Q: The target is dihydrofolate reductase from Burkholderiaceae: MLNGKRISMIAAMARNRVIGAANDIPWRVPGEQRRFRQLTEGNLVVMGRRTFDSIGRPLPDRDVLVIGSRTVSIEGVLTCRSIQEAIEIISNDLRDEVFIAGGEQIYRQFLQYADTIYLTEIDLEPVGDTTFPDLPADFACVQKSHVAAPTAYTLMTYNRVLD

The starting nanobody is: EVQLVESGGGLVQPGGSLRLSCAASGGTVSTFSMGWFRQAPGKEREFVAAIASSGGVIAYADSVKGRFTISADNSKNTAYLQMNSLKPEDTAVYYCAKVSFLTDPDWGQGTLVTVSS

The predicted pose of the binder on its target:
């Protein structure tokens, strides 16, 4: 929760928790882009500059906020230069939920506010040292679904359990 | 809007080697992740290898670990797949792609690799 907004994190990671620094690790599985779109359509999606540069275009049917200390105006996206500026933009957005799409530092900065984490675990063990943050103890897995495929994956939803 | 063109496919005997190339235009190879995928007749397209834009993350499917090596040459804006110790089960159309879980992939047209005596 951030100033009355629900904060959801959405990520894909390998079995050893490796992600790309730009959240661009190769977890191309059938249907994953469709799931990401279905969850985020009509919402604000927040990401770091390296993550945006790796996709190279605005996301269809979503508003994108790019965070980067050297960010210039980008056609079709919102931009800001700090986490504090991002928090202000998020707080003023009219929608009830905002999605955090990485990379690693953006996940770490917003984890304290996260209400829900949509996590895909892909059955790969890449070499890498950029990982998805460990979940705080107050998150519980509320949905888990394994998908058999040539590269298998597990879809997980975690909710923060509050007293 | 990245355009990708694969080359280097062909017929090779078991135990042989091939080097596939993926030339990119409309984007710079160092800014996005590149993957190699393959599709044998009647099968789903499957992951082979990928290299992240950050340079430090490389992944391989278990079936090709130790035999295939992915790399990129930024001066030629090209990714490569070196395939050694080829087996008949490596026979497939090989595709390169710009990959991210955030967007639909940009696919190449594919290059055929046939491993047969």
């Amino acid at each position: 929760m951030l100033n009355g907004k629900r904060i959801s994190m959405i990520a894909a990671m390998a079995r050893n928790r490796v992600i790309g620094a730009a959240n661009d690790i190769p977890w191309r599985v059938p249907g994953e882009q469709r799931r990401f779109r279905q969850l985020t359509e009509g919402n604000l999606v927040v990401m770091g500059r390296r993550t945006f540069d790796s996709i190279g275009r605005p996301l269809p049917d979503r508003d994108v906020l790019v965070i980067g200390s050297r960010t210039v105006s980008i056609e079709g996206v919102l931009t800001c230069r700090s986490i504090q500026e991002a928090i202000e933009i998020i707080s003023n957005d009219l929608r009830d939920e905002v999605f955090i799409a990485g990379g690693e530092q953006i996940y770490r900065q917003f984890l304290q506010y996260a209400d829900t984490i949509y996590l895909t675990e892909i059955d790969l063990e890449p070499v890498g040292d950029t990982t998805f943050p460990d979940l705080p103890a107050d998150f519980a897995c509320v949905q888990k679904s394994h998908v058999a495929a040539p590269t298998a994956y597990t879809l997980m939803t975690y909710n923060r359990v509050l007293d | 809007e990245v355009q990708l063109v694969e080359s280097g496919g062909g017929l090779v005997q078991p135990g042989g080697s091939l080097r596939l190339s993926c030339a990119a235009s409309g984007g710079t190879v160092s800014t996005f992740s590149m993957g190699w995928f393959r599709q044998a007749p009647g099968k789903e397209r499957e992951f082979v290898a990928a290299i992240a834009s950050s340079g430090g993350v490389i992944a391989y499917a278990d079936s090709v670990k130790g035999r295939f090596t992915i790399s990129a040459d930024n001066s030629k804006n090209t990714a490569y797949l070196q395939m050694n110790s080829l087996k008949p089960e490596d026979t497939a159309v090989y595709y390169c792609a710009k990959v991210s879980f955030l967007t639909d992939p940009d696919w190449g047209q594919g290059t055929l690799v046939t491993v047969s005596s």

How does it sit?

A: Structures and outcomes here are computed predictions, with no binding measured. Numbering is sequential along each chain, not an antibody scheme. CDR3 reaches inward, placing F101 against target I10, A11 and A12, and L102 against target F36 and I55. CDR1 and CDR2 hydrogen-bond to target D24, while framework residues meet target R28, L124 and P150.

Q: The first step swaps T31→F, G56→R and V57→Y. T31 grazes target D53 and S54, G56 grazes target V127 and G128, and V57 rests on target V18. What happens?

A: Predicted affinity decreases sharply, and no reliable pose emerges. All three residues grow, so crowding is plausible. The start remains the parent, the best design so far.

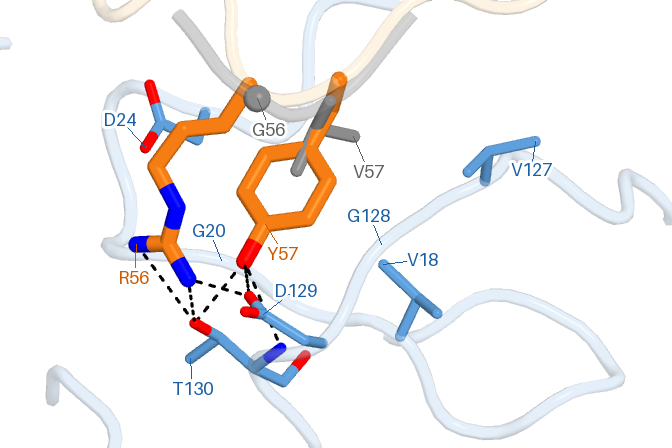
V57→Y and G56→R near target V18, V127 and G128, with old side chains gray, new ones orange and target residues blue. Each close-up shows one of several predicted models, with close polar atoms joined by dashes; the description keeps to bonds found in a majority of the models.

Q: What about S33→D, A50→G and F101→I? S33 hydrogen-bonds to target D24, A50 touches target P26, and F101 fills the pocket by target A11.

A: This is a poorer predicted binder, with an uncertain pose. Aspartate facing target D24 may be repelled, though the other swaps could also matter.

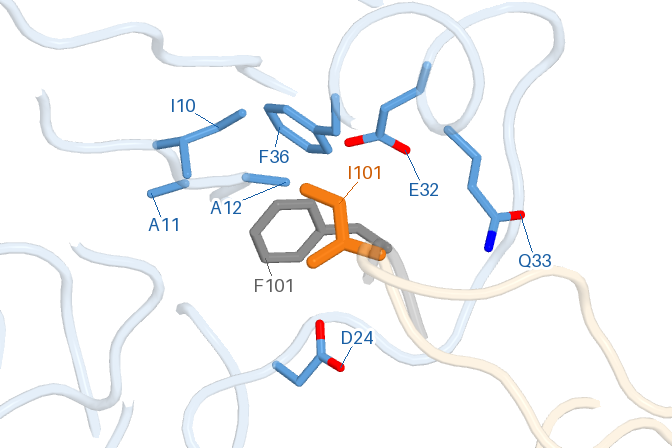
F101→I near target I10, A11 and A12.

Q: Next come I58→Y, F101→Y and D104→N. I58 pairs backbones with target V127, F101 occupies the pocket, and D104's backbone bonds to target R57.

A: The design is less likely to bind, by the model. Without a dependable pose, the cause stays open.

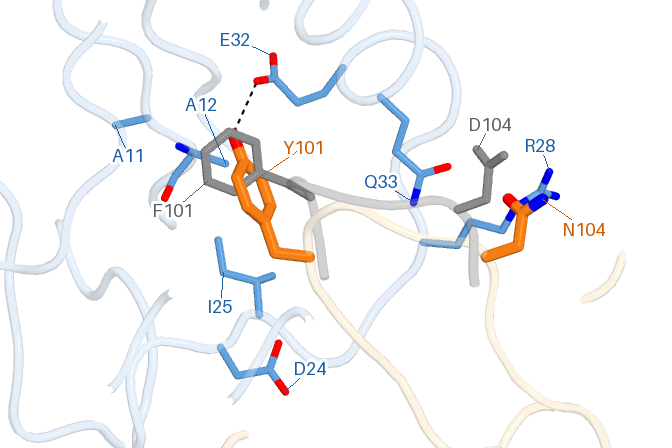
F101→Y and D104→N near target A11, A12 and R28.

Q: And V99→A, L102→Y and P105→L? V99 touches target P26 and R28, L102 target F36 and I55, and P105 target R28.

A: Predicted affinity is essentially unchanged, so the parent stays. Y102 adds contact with target T51 and hydrogen bonds to target N23 and A101, but A99 loses target R28 and T103 loses target I55. L105 still meets target R28. Gains and losses may cancel.

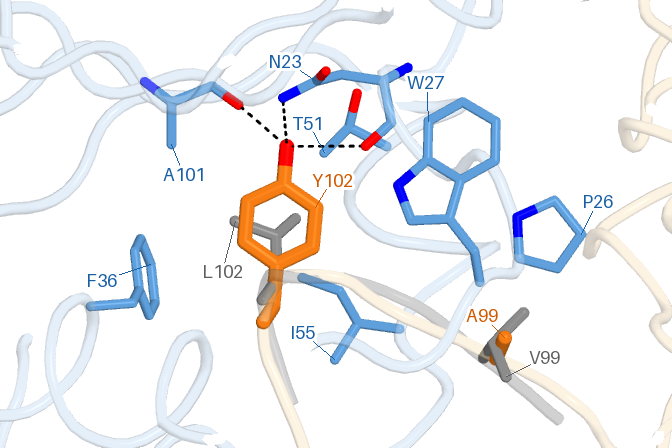
L102→Y and V99→A near target N23, P26, F36 and I55.

Q: Now A59→L, L102→F and D104→Y, where A59 lies against target P126, L102 against target F36 and I55, and D104 bonds to target R57?

A: The result is a much poorer predicted binder that never settles convincingly. Since position 102 has just tolerated a ring, the added bulk at 59 or 104 seems more suspect.

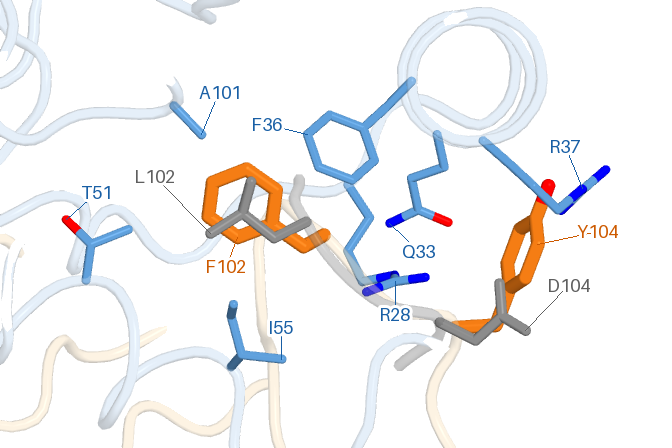
L102→F and D104→Y near target Q33, F36 and I55.

Q: Consider S33→A, A52→E and F101→M. S33 hydrogen-bonds to target D24, A52 only brushes it, and F101 contacts target I10, A11, A12, N23 and E32.

A: Predicted affinity increases greatly, making this the new parent. E52 lies along target G20 and A21 and bonds to the backbone of target A21 and A22, despite the like charge of target D24 nearby. A33 still touches target D24, and M101 keeps target I10, A11 and A12. Backbone amides suit a carboxylate, so E52 may supply an anchor, although no swap is isolated.

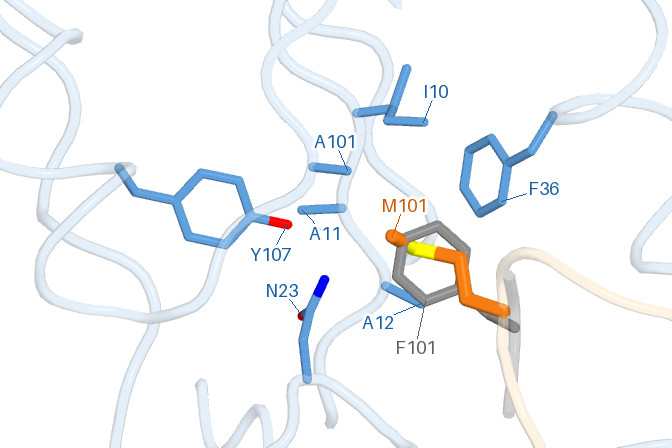
F101→M near target I10, A11 and A12.

Q: What follows from F32→M, E52→D and D106→P? F32 rests on target S54, E52 grips the target A21 loop, and D106 forms a salt bridge with target R57.

A: By the model, binding becomes far less likely, and the pose is unresolved. Aspartate may be too short to reach the loop, and proline cannot keep the salt bridge.

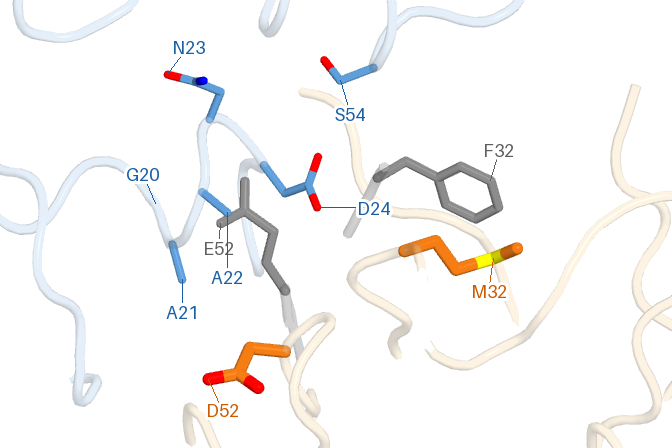
E52→D and F32→M near target A21, A22 and S54.

Q: Take E52→A, V99→T and M101→F. E52 holds that loop, V99 touches target P26 and R28, and M101 sits by target I10, A11 and A12.

A: Predicted affinity decreases. A52 has no lasting contact, T99 merely skims target P26 and its neighbors, and F32 leaves target S54. F101 keeps the pocket contacts and adds target N23 and F36, so the loss probably arises elsewhere.

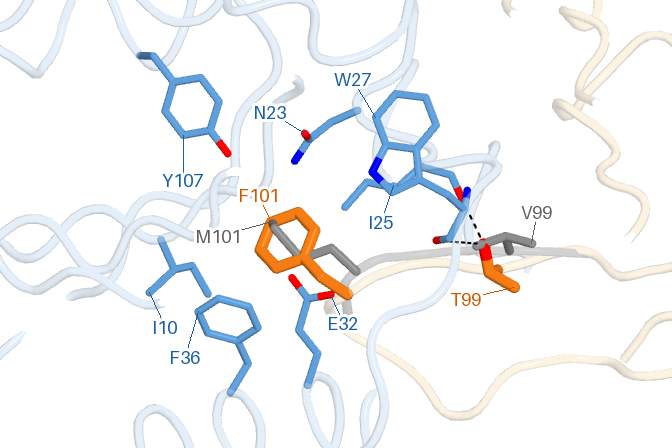
M101→F and V99→T near target I10, N23, W27 and F36.

Q: Suppose E52→A and M101→F, at the loop and pocket again, come with T31→S? T31 lightly touches target A22, D53 and S54.

A: That gives a far poorer predicted binder. S31 remains marginal, F101 touches the same residues as methionine, and A52 again lets go. Both steps point toward E52's backbone bonds, though neither separates them from the swap at 101.

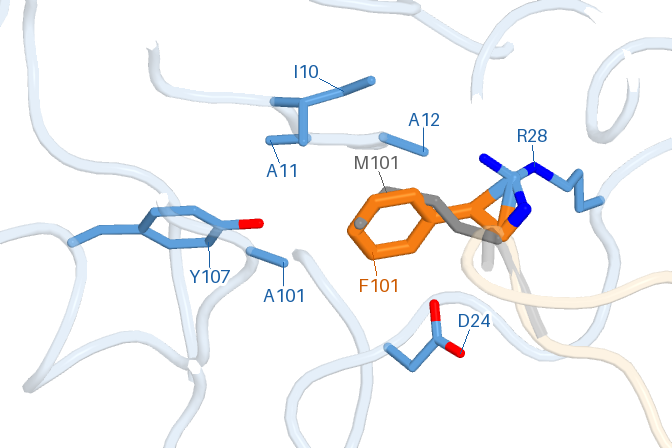
M101→F near target I10, A11 and A12.

Q: How about S100→N and L102→F? In this parent, S100 hydrogen-bonds to target D24 and L102 touches target I55.

A: The design is more likely to bind, by the model, and becomes the parent. N100 rests against target D24 and bonds through its backbone to target Q33. F102 spans target F36, T51 and I55, though M101 loses target A12 and T103 loses target I55. The ring probably fills this largely hydrophobic patch better, but asparagine may contribute.

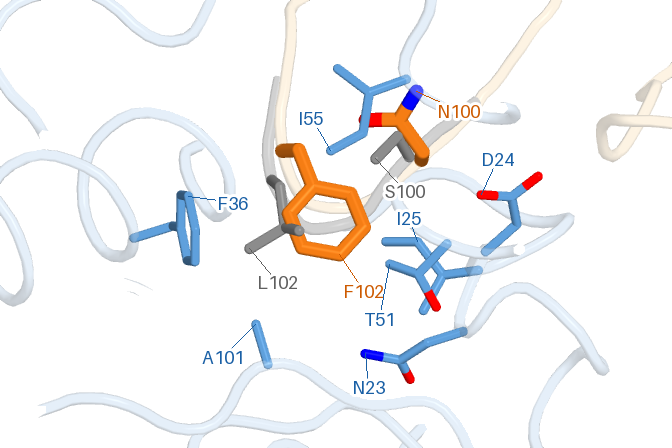
L102→F and S100→N near target D24, F36, T51 and I55.

Q: Then G35→A, D104→L and D106→N? G35 just reaches target P26, while D104's backbone and D106's charge engage target R57.

A: Predicted affinity decreases steeply, with no trustworthy pose. Removing two negative charges beside an arginine is one possible cause, and crowding at 35 another.

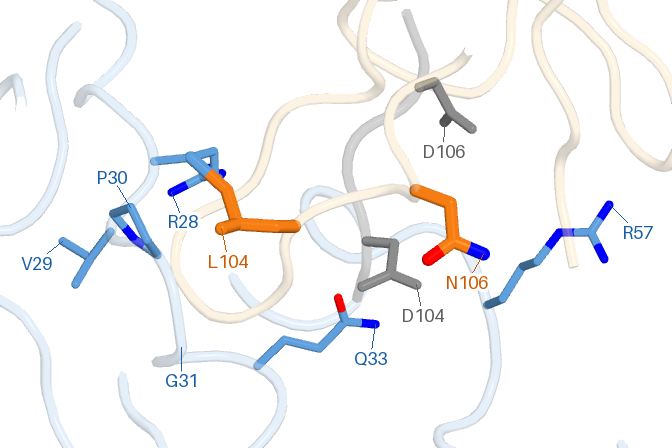
D104→L and D106→N near target R28, Q33 and R57.

Q: What of V29→I, T31→I and S53→R? V29 and S53 make no persistent contact, and T31 grazes target A22, D24 and S54.

A: This is a better predicted binder, and all three swaps carry forward. I31 settles against target D53 and framework E46 gains target P150, while E1 loses a salt bridge with target R57. I29 and R53 stay clear of the target. Isoleucine's larger surface may help, but the contacts explain the gain only partly.

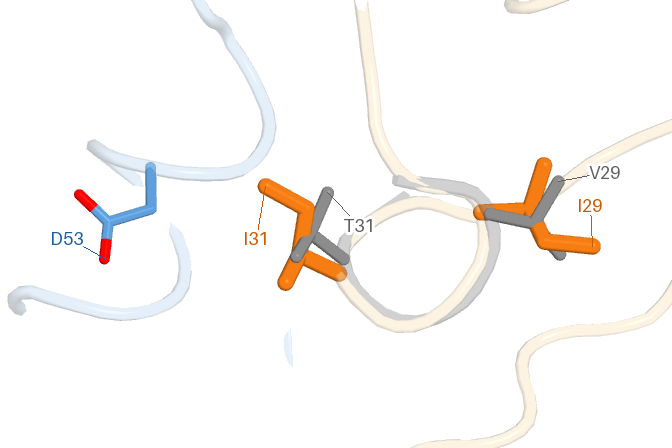
T31→I and V29→I, with target D53.

Q: And F32→W with S54→N? F32 leans on target S54, and the binder's own S54 brushes target A21 and R50.

A: The model makes binding less likely. W32 keeps the same partner, N54 still skims target A21, and M101 gains target I10. These contacts do not account for the decline.

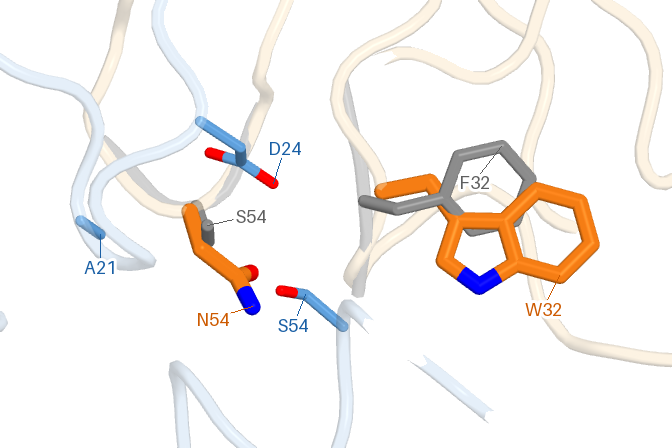
F32→W and S54→N near target A21, D24 and S54.

Q: Now K98→W, M101→Y and D106→W. K98 bonds to the backbone of target S54 and I55, M101 touches target A11 and E32, and D106 pairs with target R57.

A: Predicted affinity decreases heavily. Y101 touches more of the pocket, W98 lies on target S54, and W106 on target G56 and R57. But K98's hydrogen bonds and the salt bridge vanish, as do backbone bonds from A33 to target D24 and G55 to target D129. Extra ring contact apparently cannot replace those polar links.

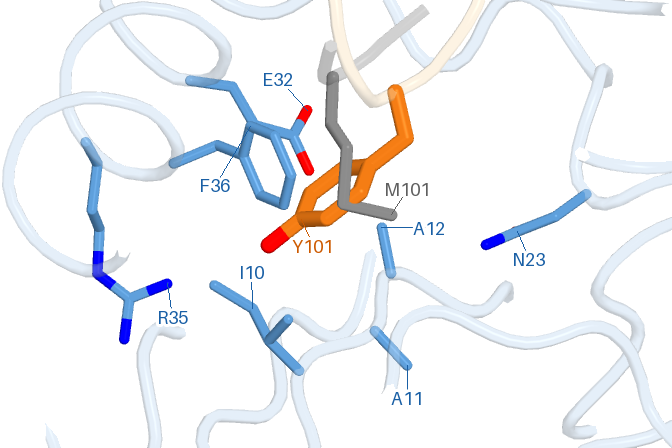
M101→Y near target I10, A11, E32 and F36.

Q: What about E52→T, G55→Y and N100→Y? E52 binds the target A21 loop, G55 pairs backbones with target D129, and N100 meets target D24 and Q33.

A: The design is a much poorer predicted binder, and its pose shifts. T52 hardly reaches target A21, Y55 trades its backbone bond for contact with target V127, G128 and D129, and Y100 moves to target I55, G56 and R57. I31 and F32 lose their partners. Lost anchors and added bulk probably displace the nanobody together.

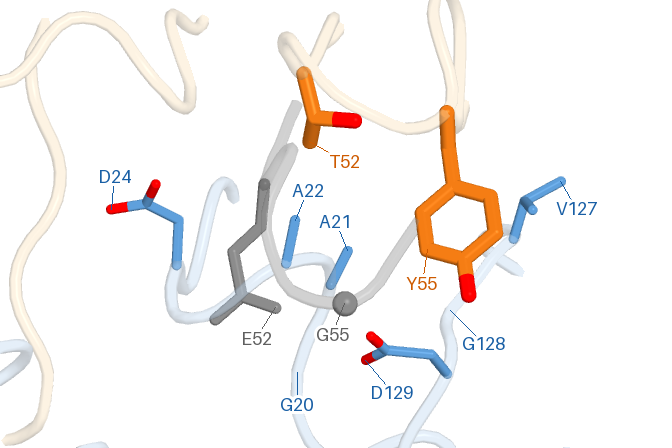
E52→T and G55→Y near target A21, A22, V127 and D129.

Q: Which design comes out best?

A: The one carrying V29→I, T31→I, S33→A, A52→E, S53→R, S100→N, F101→M and L102→F. It is a far better predicted binder than the start, with a confidently modelled interface: EVQLVESGGGLVQPGGSLRLSCAASGGTISIFAMGWFRQAPGKEREFVAAIERSGGVIAYADSVKGRFTISADNSKNTAYLQMNSLKPEDTAVYYCAKVNMFTDPDWGQGTLVTVSS

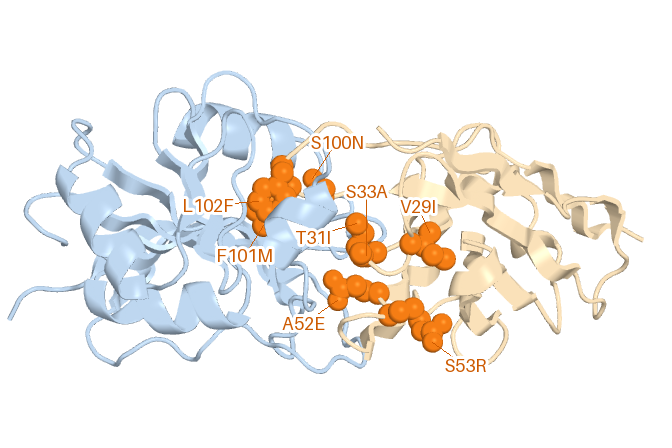
The whole final complex, target pale blue and binder pale orange, with side chains that differ from the start as orange spheres.

Q: What does this target want from a binder?

A: The swaps came in groups, so single preferences are inferences. The predictions favor hydrophobic CDR3 side chains: methionine at 101 by target A11, phenylalanine at 102 against target F36, T51 and I55, and valine at 99 on target P26. Around them, they favor glutamate at 52 for the backbone of target A21 and A22, lysine at 98 for that of target S54 and I55, and aspartate at 106 for target R57. Alanine at 33 and asparagine at 100 suit target D24, while I31 and F32 cover target D53 and S54. Binder G55 and I58 pair backbones with target D129 and V127.

The predictions disfavor designs that shorten E52, remove the charges at 98 or 106, or add bulk along CDR2 positions 55 to 59, especially where hydrogen bonds are traded for rings.